Shaping a nanobody interface against tRNA-(guanine-N1)-methyltransferase

A surface that mixes nonpolar side chains, charged groups and exposed backbone poses a chemical problem: a binder must fit its contours while compensating for the water it strips from polar atoms. The site considered here is such a surface, formed by strands, loops and helices of a protein annotated as tRNA-(guanine-N1)-methyltransferase.

The target sequence, possibly a single domain, is: MSWIDIGHIDEVPLRGARLLKTPMGCIAVFRTAEAEVFAASNSCPHKGGPLSEGIVHGQSVTCPLHNWVFDLNTGEAQGADDGRIETYPLRLEGARILIDASALARRSAA

The starting nanobody is: EVQLVESGGGLVQPGRSLTLSCAASGFSISDKLTGWYRQAPGKQRELVAAIVAGATHYADSVKGRFTISRDNAKNSIYLQMNSLRPEDTALYYCAIFGLRLLPSPGDPDYEYWGQGTQVTVSS

Co-folded model of the target and the binder:
Amino acid sequence: MSWIDIGHIDEVPLRGARLLKTPMGCIAVFRTAEAEVFAASNSCPHKGGPLSEGIVHGQSVTCPLHNWVFDLNTGEAQGADDGRIETYPLRLEGARILIDASALARRSAA
Amino acid sequence: EVQLVESGGGLVQPGRSLTLSCAASGFSISDKLTGWYRQAPGKQRELVAAIVAGATHYADSVKGRFTISRDNAKNSIYLQMNSLRPEDTALYYCAIFGLRLLPSPGDPDYEYWGQGTQVTVSS
């Protein structure tokens, strides 16, 4: 398993997000707490709303277009079984954010 | 300044092999997502193979026939293409993606593409 350094945790605003551009599109990296980050596809499954612009609360994000709420640990929509977002493993090594290279390499057009 | 130079394309018969090379200059490829893309006439550009930190991905249409590799010392990326088919005919591009959080202070997001090398598989 290979890990890639994508940046410093302070680049991600607390309760906010930053984007990682990849061949599969953008991955949103959320900072839910001082030393806690999650990565998910930046596209809401309903109509592609940019999750990086959503409201981060607890370990969840609310999509700005239609107010769907997703758990960033599991990728599942809160409430009914209506949606899921793809998540990507992250690891912190000190203040550096690392992403699972295998997850990046496996994610092609879906 | 980043430059990508592809080479190794050509006209070959079905079933034969080719090796494409992409030499990068201007920065190190070792920590980048890099790959090969192709575009056939009248079709959209598609990912063929990608490599990042030794992890690889292949399009289903080439899996088992093509192999992507990287030589960090030569700052180069390779695509070994075996068992070539007419459907593999396309302009092949080397590409590099910057893997960094955006917006990055002081830097725009970026991706870099070569000019392409033509592969034609025909009797």

All structures and effects on binding are computed estimates, untested by experiment. Residues are numbered sequentially along each chain, not by an antibody scheme. Each design makes substitutions in the template, meaning the best nanobody so far, whose binding loops are CDR1, CDR2 and CDR3.

The first design makes Gly98Trp in CDR3, where the glycine only grazes target Lys21. Predicted binding remains comparable. The tryptophan finds no lasting partner, which may explain why its large ring adds nothing, and the template stays.

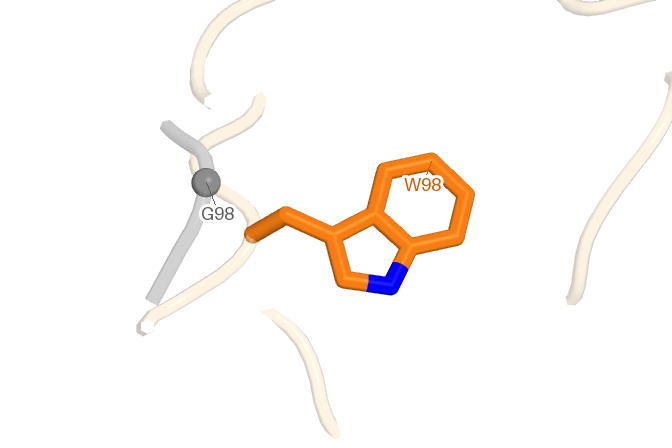
Gly98Trp, with the old side chain gray and the new one orange; target residues, blue in close-ups, are too distant to appear here. Dashes in these pictures mark polar contacts in a single prediction; some don't hold up in repeat predictions, and the text doesn't count them.

The next design combines Ala55Val, His57Tyr and Leu102Val. In CDR2, Ala55 skims target Ala101, Ser102 and Ala105, while His57 hydrogen-bonds to the backbone of target Ala105 and rests against Ala105 and Ser108. In CDR3, Leu102 pairs its backbone with target Leu19 and leans on Lys21. Benchmarked against the template, the variant ranks about equally for predicted binding and is not kept. Val55 fits more closely and Val102 lies against target Leu19, while Tyr57 meets target Met24 but loses the hydrogen bond. Gains and losses may cancel.

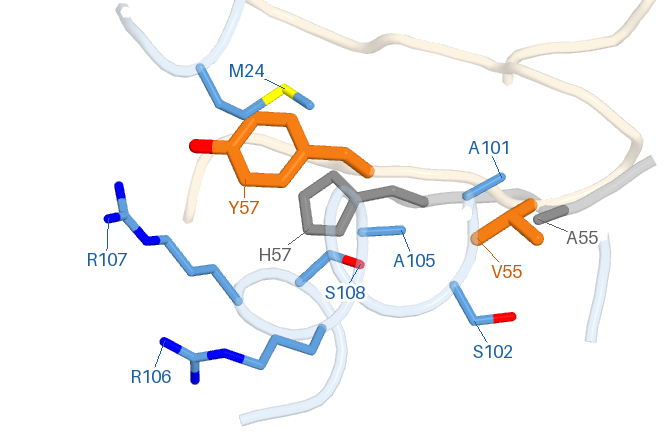
His57Tyr and Ala55Val, with target residues including Met24, Ala101, Ala105 and Ser108.

Leu33Arg, Phe97Tyr and Leu102Gln come together. Binder Leu33, in CDR1, and Phe97, in CDR3, both contact target Pro23, and Leu102 lies along target Leu19 and Lys21. Checked in silico, this looks like a severe downgrade. No reliable bound arrangement emerges, so there are no new contacts to interpret. Each substitution adds polarity at a nonpolar position, but this design alone cannot assign blame.

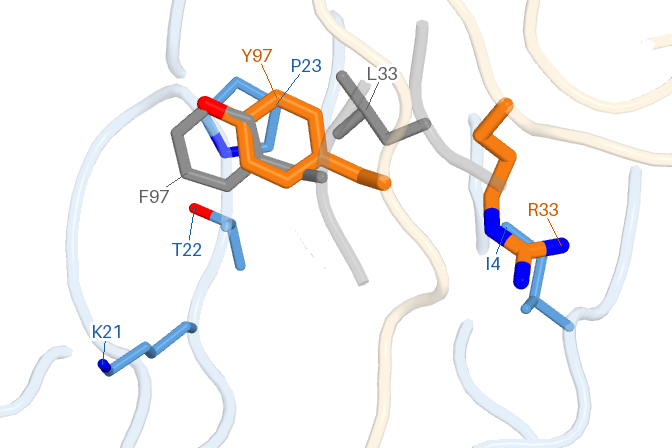
Phe97Tyr and Leu33Arg, with target Ile4, Lys21, Thr22 and Pro23.

Leu102Tyr alone replaces the leucine beside target Leu19 and Lys21. If tested, it is expected to come out level with the template, which stays. Tyrosine keeps both the backbone bond and the lysine contact, suggesting that a ring fits here but offers no net advantage.

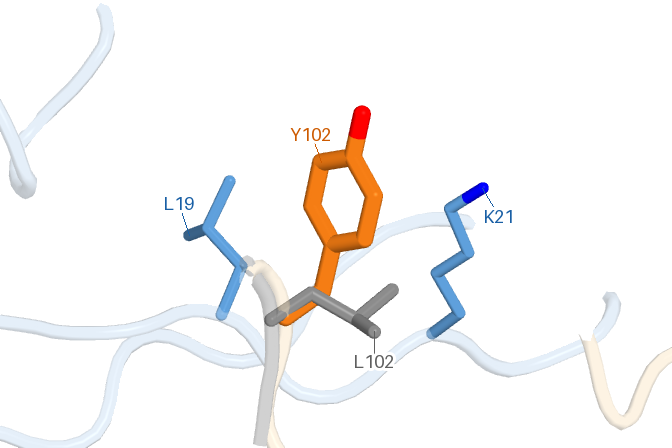
Leu102Tyr, with target Leu19 and Lys21.

Val52Tyr, Ala53Phe and His57Lys all alter CDR2. Val52 sits against target Ile4 and Ala101, Ala53 brushes target Ser2 and Ala101, and His57 engages target Ala105 and Ser108. Predicted binding is weaker. Tyr52 keeps the valine's partners and Phe53 reaches target Ser2, while Lys57 trades the histidine's contacts for target Met24. Crowding by the rings or the lost hydrogen bond could be responsible.

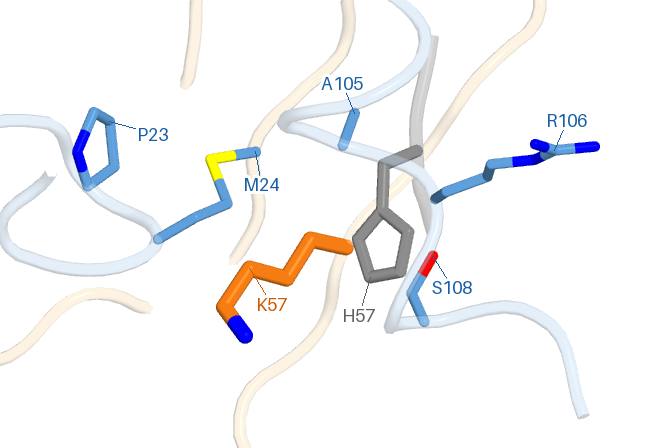
His57Lys, with target Pro23, Met24, Ala105, Arg106 and Ser108.

Another design joins Leu33Phe, Ala55Met and Pro103Tyr. Leu33 contacts target Pro23, Ala55 skims the target helix around Ala105, and Pro103 of CDR3 rests on target Arg18. Modelled binding remains comparable, so the template is retained. Phe33 spreads across target Ile4, Leu20, Thr22, Pro23 and Leu104, Met55 meets the helix, and Tyr103 keeps the arginine contact. However, binder His57 loses packing and binder Leu101 loses its backbone bond to target Ile6, possibly offsetting the gains.

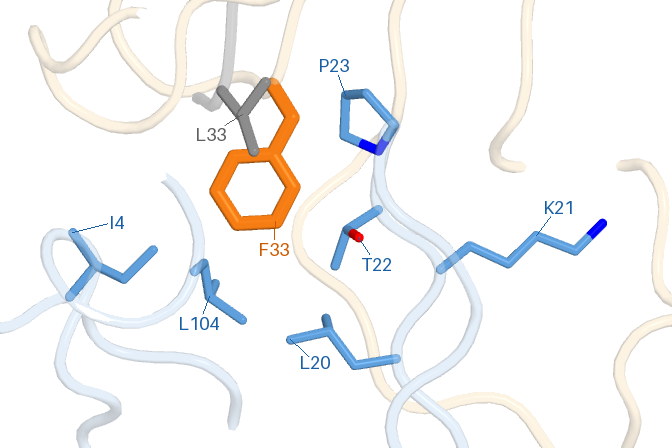
Leu33Phe, with target residues including Ile4, Leu20, Pro23 and Leu104.

Leu33Arg now appears alone, replacing the leucine that contacts target Pro23. Against the template, it ranks far lower for predicted binding. Again the complex cannot be placed reliably. This substitution could account for the earlier failure with Phe97Tyr and Leu102Gln. Since a design with phenylalanine here is tolerated, charge in a nonpolar setting is a likelier cause than bulk.

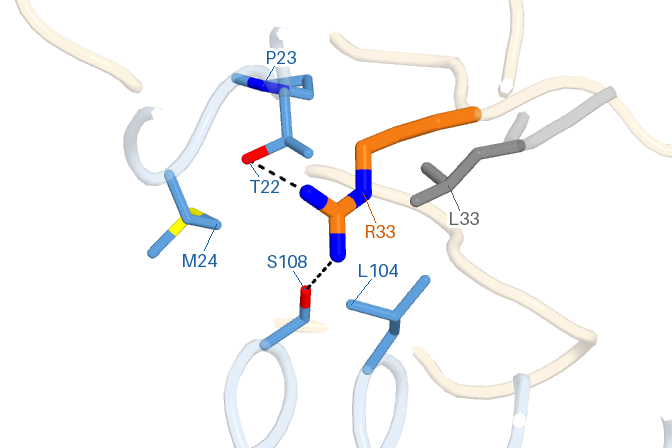
Leu33Arg, with target Thr22, Pro23, Met24, Leu104 and Ser108.

Glu111Met changes a CDR3 residue with no persistent target contact. In silico, it looks like a wash and is not adopted. The methionine also lacks a steady partner. Binder Pro103 gains a hydrogen bond to target Arg18 and binder Asp109 meets target Lys21, apparently to little effect.

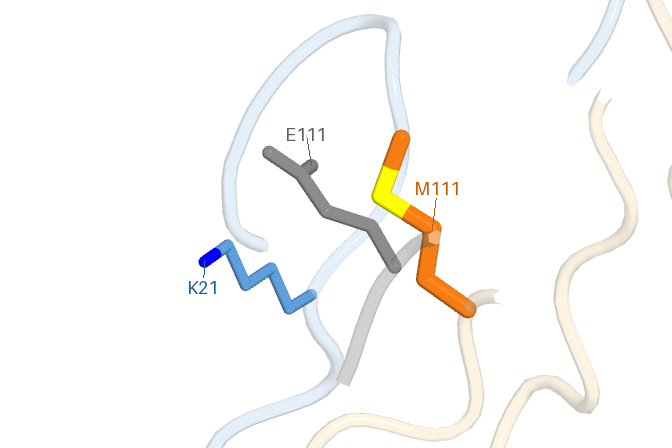
Glu111Met, with target Lys21.

Val52Trp enlarges the CDR2 side chain lying against target Ile4 and Ala101. In a test, it is predicted to finish behind the template. Tryptophan keeps those partners, adds target Ala105 and hydrogen-bonds to the backbone of Ala101. These contacts do not explain the loss, although fitting so large a ring may strain the interface.

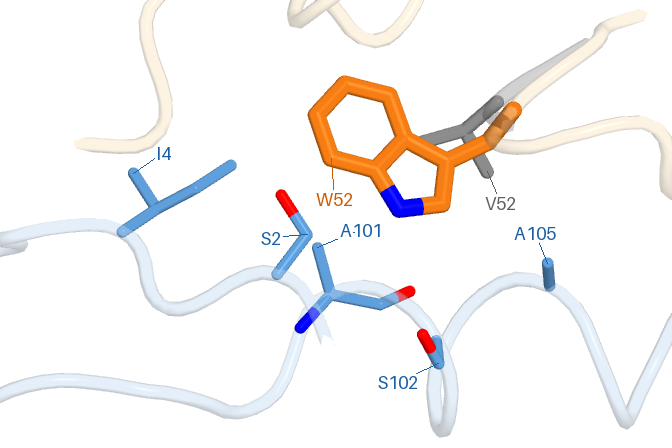
Val52Trp, with the old binder laid onto the new pose near target Ser2, Ile4, Ala101 and Ala105.

Thr56Pro, Gly98Tyr and Arg100Asp replace residues that make only glancing contact: Thr56 of CDR2 with target Ala105, Gly98 with target Lys21, and Arg100 of CDR3 with target Ile6 and Leu19 through Lys21. Computed binding is weaker. Pro56 has no steady partner, and Tyr98 and Asp100 remain peripheral. The proline's backbone constraint or the charge reversal may matter, but neither is isolated.

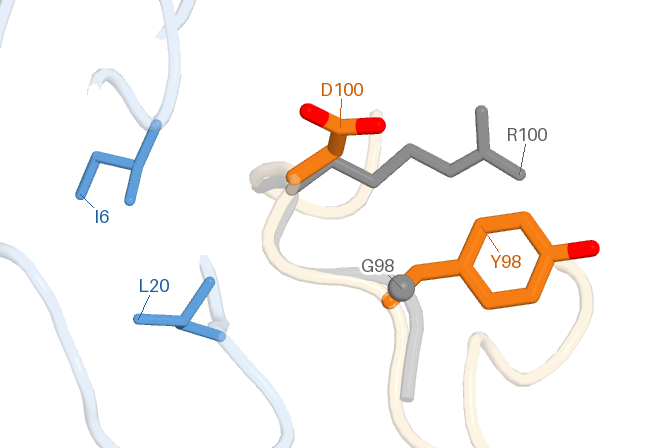
Arg100Asp and Gly98Tyr, with target Ile6 and Leu20.

Leu102Val on its own shortens the residue that pairs with target Leu19 and leans on Lys21. Predicted binding improves, and this design becomes the template. Valine keeps the backbone bond and lies against both target residues, although binder His57 and Leu101 lose hydrogen bonds. Branching at the beta carbon favors an extended backbone, which plausibly suits pairing with a target strand. Its earlier companions, Ala55Val and His57Tyr, may have masked the benefit.

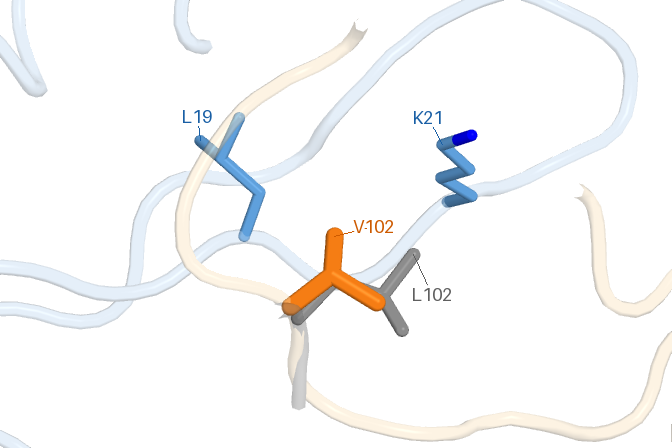
Leu102Val, with target Leu19 and Lys21.

Ala53Leu, Asp109Leu and Tyr110Ser follow. Ala53 only brushes target Ser2, Ile4 and Ala101; in CDR3, Asp109 grazes target Lys21 and Tyr110 has no steady partner. Benchmarked against the template, the variant ranks higher for predicted binding, and all three substitutions carry forward. Leu53 settles against target Ile4, Ala101 and Leu104, whereas Leu109 makes no lasting contact and Ser110 only skims target Lys21. Nonpolar burial by Leu53 is a plausible explanation, though the substitutions are not tested separately.

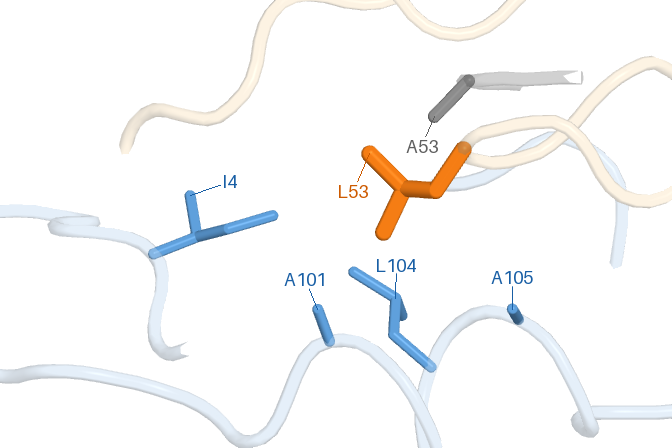
Ala53Leu, with the old binder laid onto the new pose near target Ile4, Ala101, Leu104 and Ala105.

The next design makes Val52Met, Val102Phe and Asp107Tyr. Val52 now contacts target Pro23 and Leu104, Val102 lies along target Leu19 and Lys21, and the backbone of Asp107 in CDR3 hydrogen-bonds to that lysine. Checked computationally, this looks like a major downgrade. Met52 meets target Ile4, Ala101 and Leu104, and Phe102 adds target Leu20, but Tyr107 disengages and binder Pro105 also loses its bond to target Lys21. The loop's hold on the lysine may matter more than the added packing.

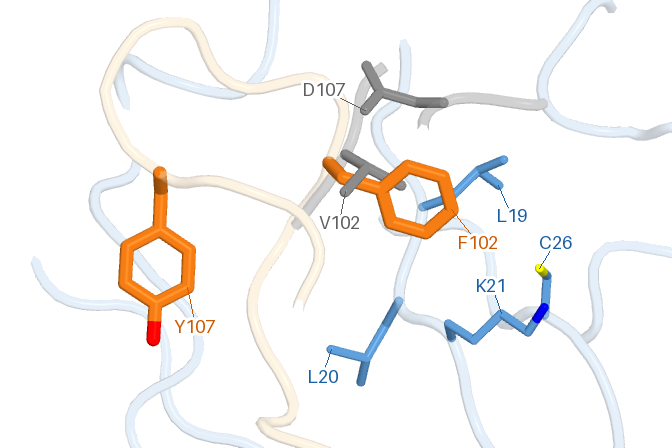
Val102Phe and Asp107Tyr, with target Leu19, Leu20, Lys21 and Cys26.

Leu53Ile, Arg100Ser and Leu101Val are made together. Leu53 covers target Ile4, Ala101 and Leu104, Arg100 skims the target strands, and Leu101 of CDR3 nestles among target Ile6, Arg18, Leu20 and Val29. If tested, the design is expected to fall far behind the template. The binder shifts, with Ile53 losing contact, Val101 only grazing target Arg18, and Ser100 pairing its backbone with target Leu19. Beta-branched residues may be unable to reproduce the leucines' fit, though the serine could also drive the shift.

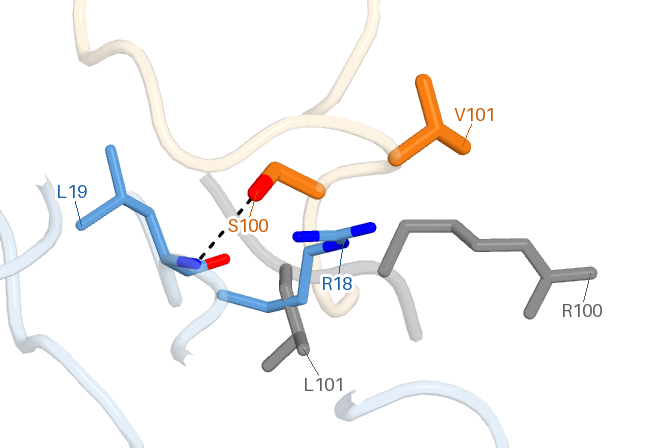
Leu101Val and Arg100Ser, with the old binder laid onto the new pose near target Arg18 and Leu19.

Leu101Asn, Ser104Asn and Asp107Glu all fall in CDR3. Leu101 occupies the patch around target Ile6 and Val29, Ser104 brushes target Leu19 and Lys21, and Asp107 bonds to that lysine. Modelled binding is weaker. The binder moves again, Asn101 meets target Glu11 instead, and neither Asn104 nor Glu107 holds a contact. A polar amide probably suits the leucine's patch poorly, although the other substitutions may contribute.

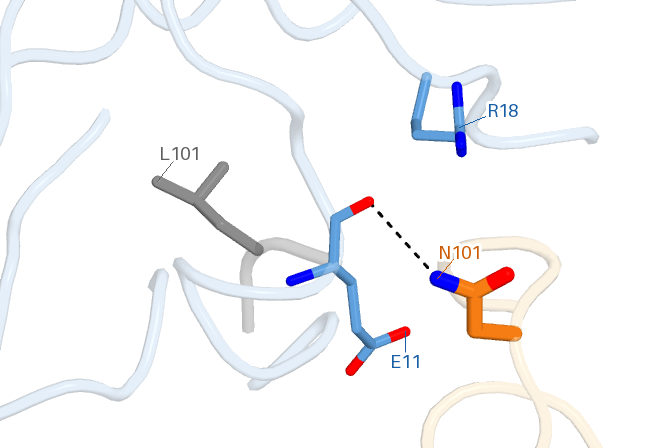
Leu101Asn, with the old binder laid onto the new pose near target Glu11 and Arg18.

Leu101Tyr changes only the residue seated among target Ile6, Arg18, Leu20 and Val29. Predicted binding deteriorates. Tyrosine extends to target Gly7, Glu11 and Val12 and hydrogen-bonds to the backbone of His8, but it leaves Val29, and binder Val102 loses its backbone bond to target Leu19. The longer side chain seems to gain reach at the expense of the neighboring strand pairing.

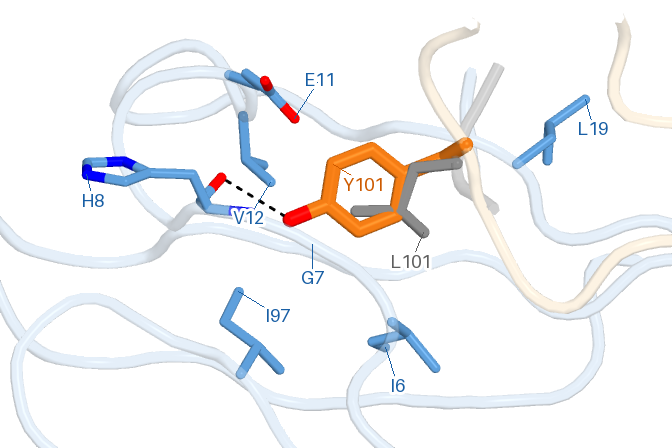
Leu101Tyr, with target residues including Ile6, Gly7, His8, Glu11, Val12 and Leu19.

Leu53Gly, Ala55Val and Phe97Tyr form the next design. Leu53 covers target Ile4, Ala101 and Leu104, Ala55 rests on target Ala105, and Phe97 spans target Lys21 through Pro23. Compared with the template, it ranks lower for computed binding. Val55 broadens its helix contact, but Gly53 hardly reaches the target and Tyr97 retains only target Pro23. Lost packing at either position could explain the decline.

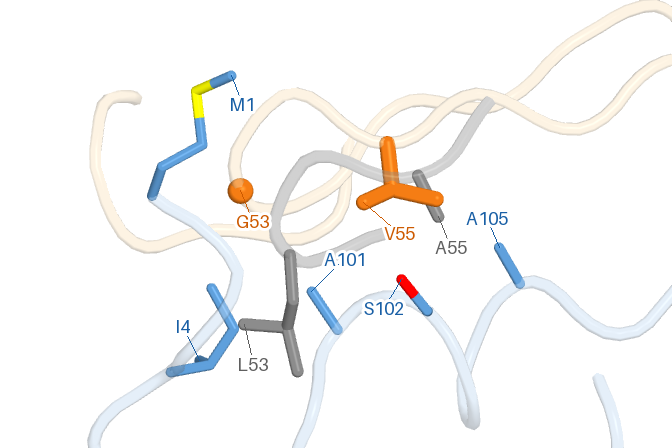
Leu53Gly and Ala55Val, with the old binder laid onto the new pose near target Ile4, Ala101, Ser102 and Ala105.

Thr34Pro, Leu109Arg and Ser110Tyr alter the margins of the interface. Thr34 of CDR1 grazes target Pro23, Leu109 has no steady partner, and Ser110 skims target Lys21. In silico, this looks like an upgrade, and it becomes the template. Pro34 still only grazes the target, and neither Arg109 nor the restored Tyr110 engages it, so the contacts do not explain the gain. A stiffer CDR1 or a better solvated surface is possible.

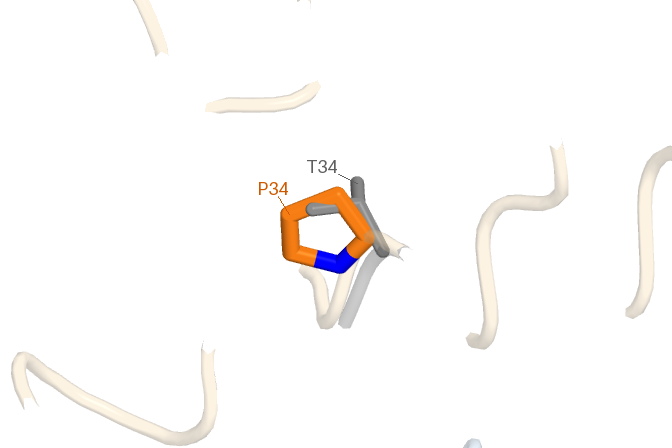
Thr34Pro, with no target residue near enough to be drawn.

Gly98Glu adds an acidic side chain where glycine brushes target Lys21. If tested, it is predicted to come out level with the template, and it is not kept. Glutamate remains in only light contact with the lysine, suggesting that a nearby opposite charge is not enough without suitable geometry.

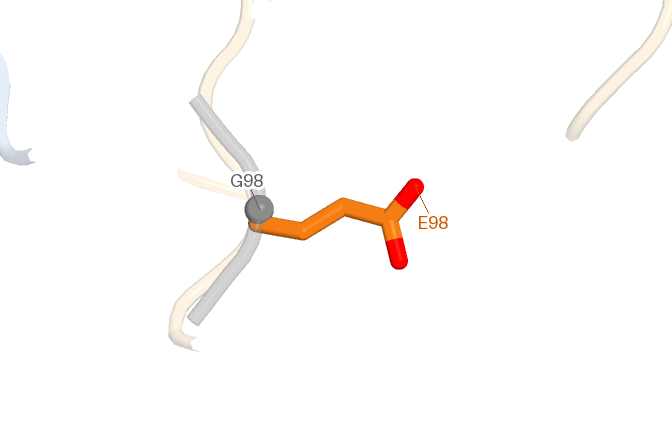
Gly98Glu, with no target residue near enough to be drawn.

The best design therefore differs from the start by Thr34Pro, Ala53Leu, Leu102Val and Asp109Arg. Its interface is modelled with confidence, and its predicted binding is far better than that of the starting nanobody.

Its sequence is: EVQLVESGGGLVQPGRSLTLSCAASGFSISDKLPGWYRQAPGKQRELVAAIVLGATHYADSVKGRFTISRDNAKNSIYLQMNSLRPEDTALYYCAIFGLRLVPSPGDPRYEYWGQGTQVTVSS

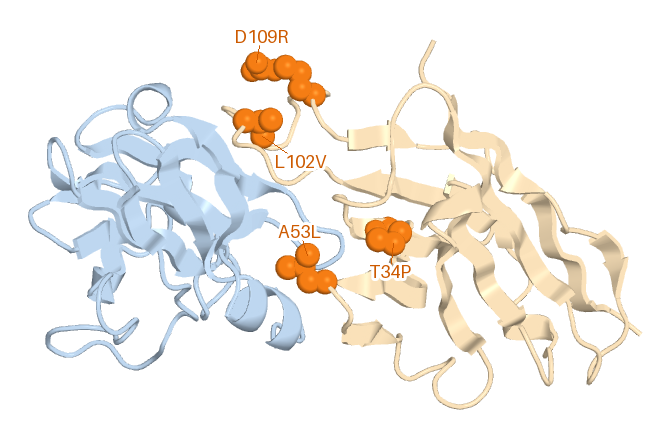
The whole final complex, with the target pale blue, the binder pale orange and side chains that differ from the start as orange spheres.

The predictions favor a CDR3 that combines backbone pairing with fitted aliphatic side chains. Binder Leu101 bonds to target Ile6 and covers Ile6, Arg18 and Val29, while binder Val102 pairs with target Leu19 and is preferred to leucine or tyrosine. Binder Leu99 and Leu53 share the nonpolar patch around target Ile4 and Leu104, with a compact valine at binder position 52. Target Pro23 is surrounded by uncharged binder residues, including Leu33, Phe97 and the framework's Leu47 and Tyr37, the last bonding to its backbone. Polar contacts complete the model: target Lys21 meets the backbones of binder Pro105 and Asp107 and forms a salt bridge with binder Glu111, though that glutamate is replaceable in the starting design.

The predictions argue against arginine at binder position 33, tryptophan at 52 and tyrosine at 101. Less directly, the combined substitutions caution against shortening Leu101, removing the Leu53 side chain or disturbing the loop around target Lys21. Overall, they favor side chains that fit the existing pose over larger ones that merely touch more of the target.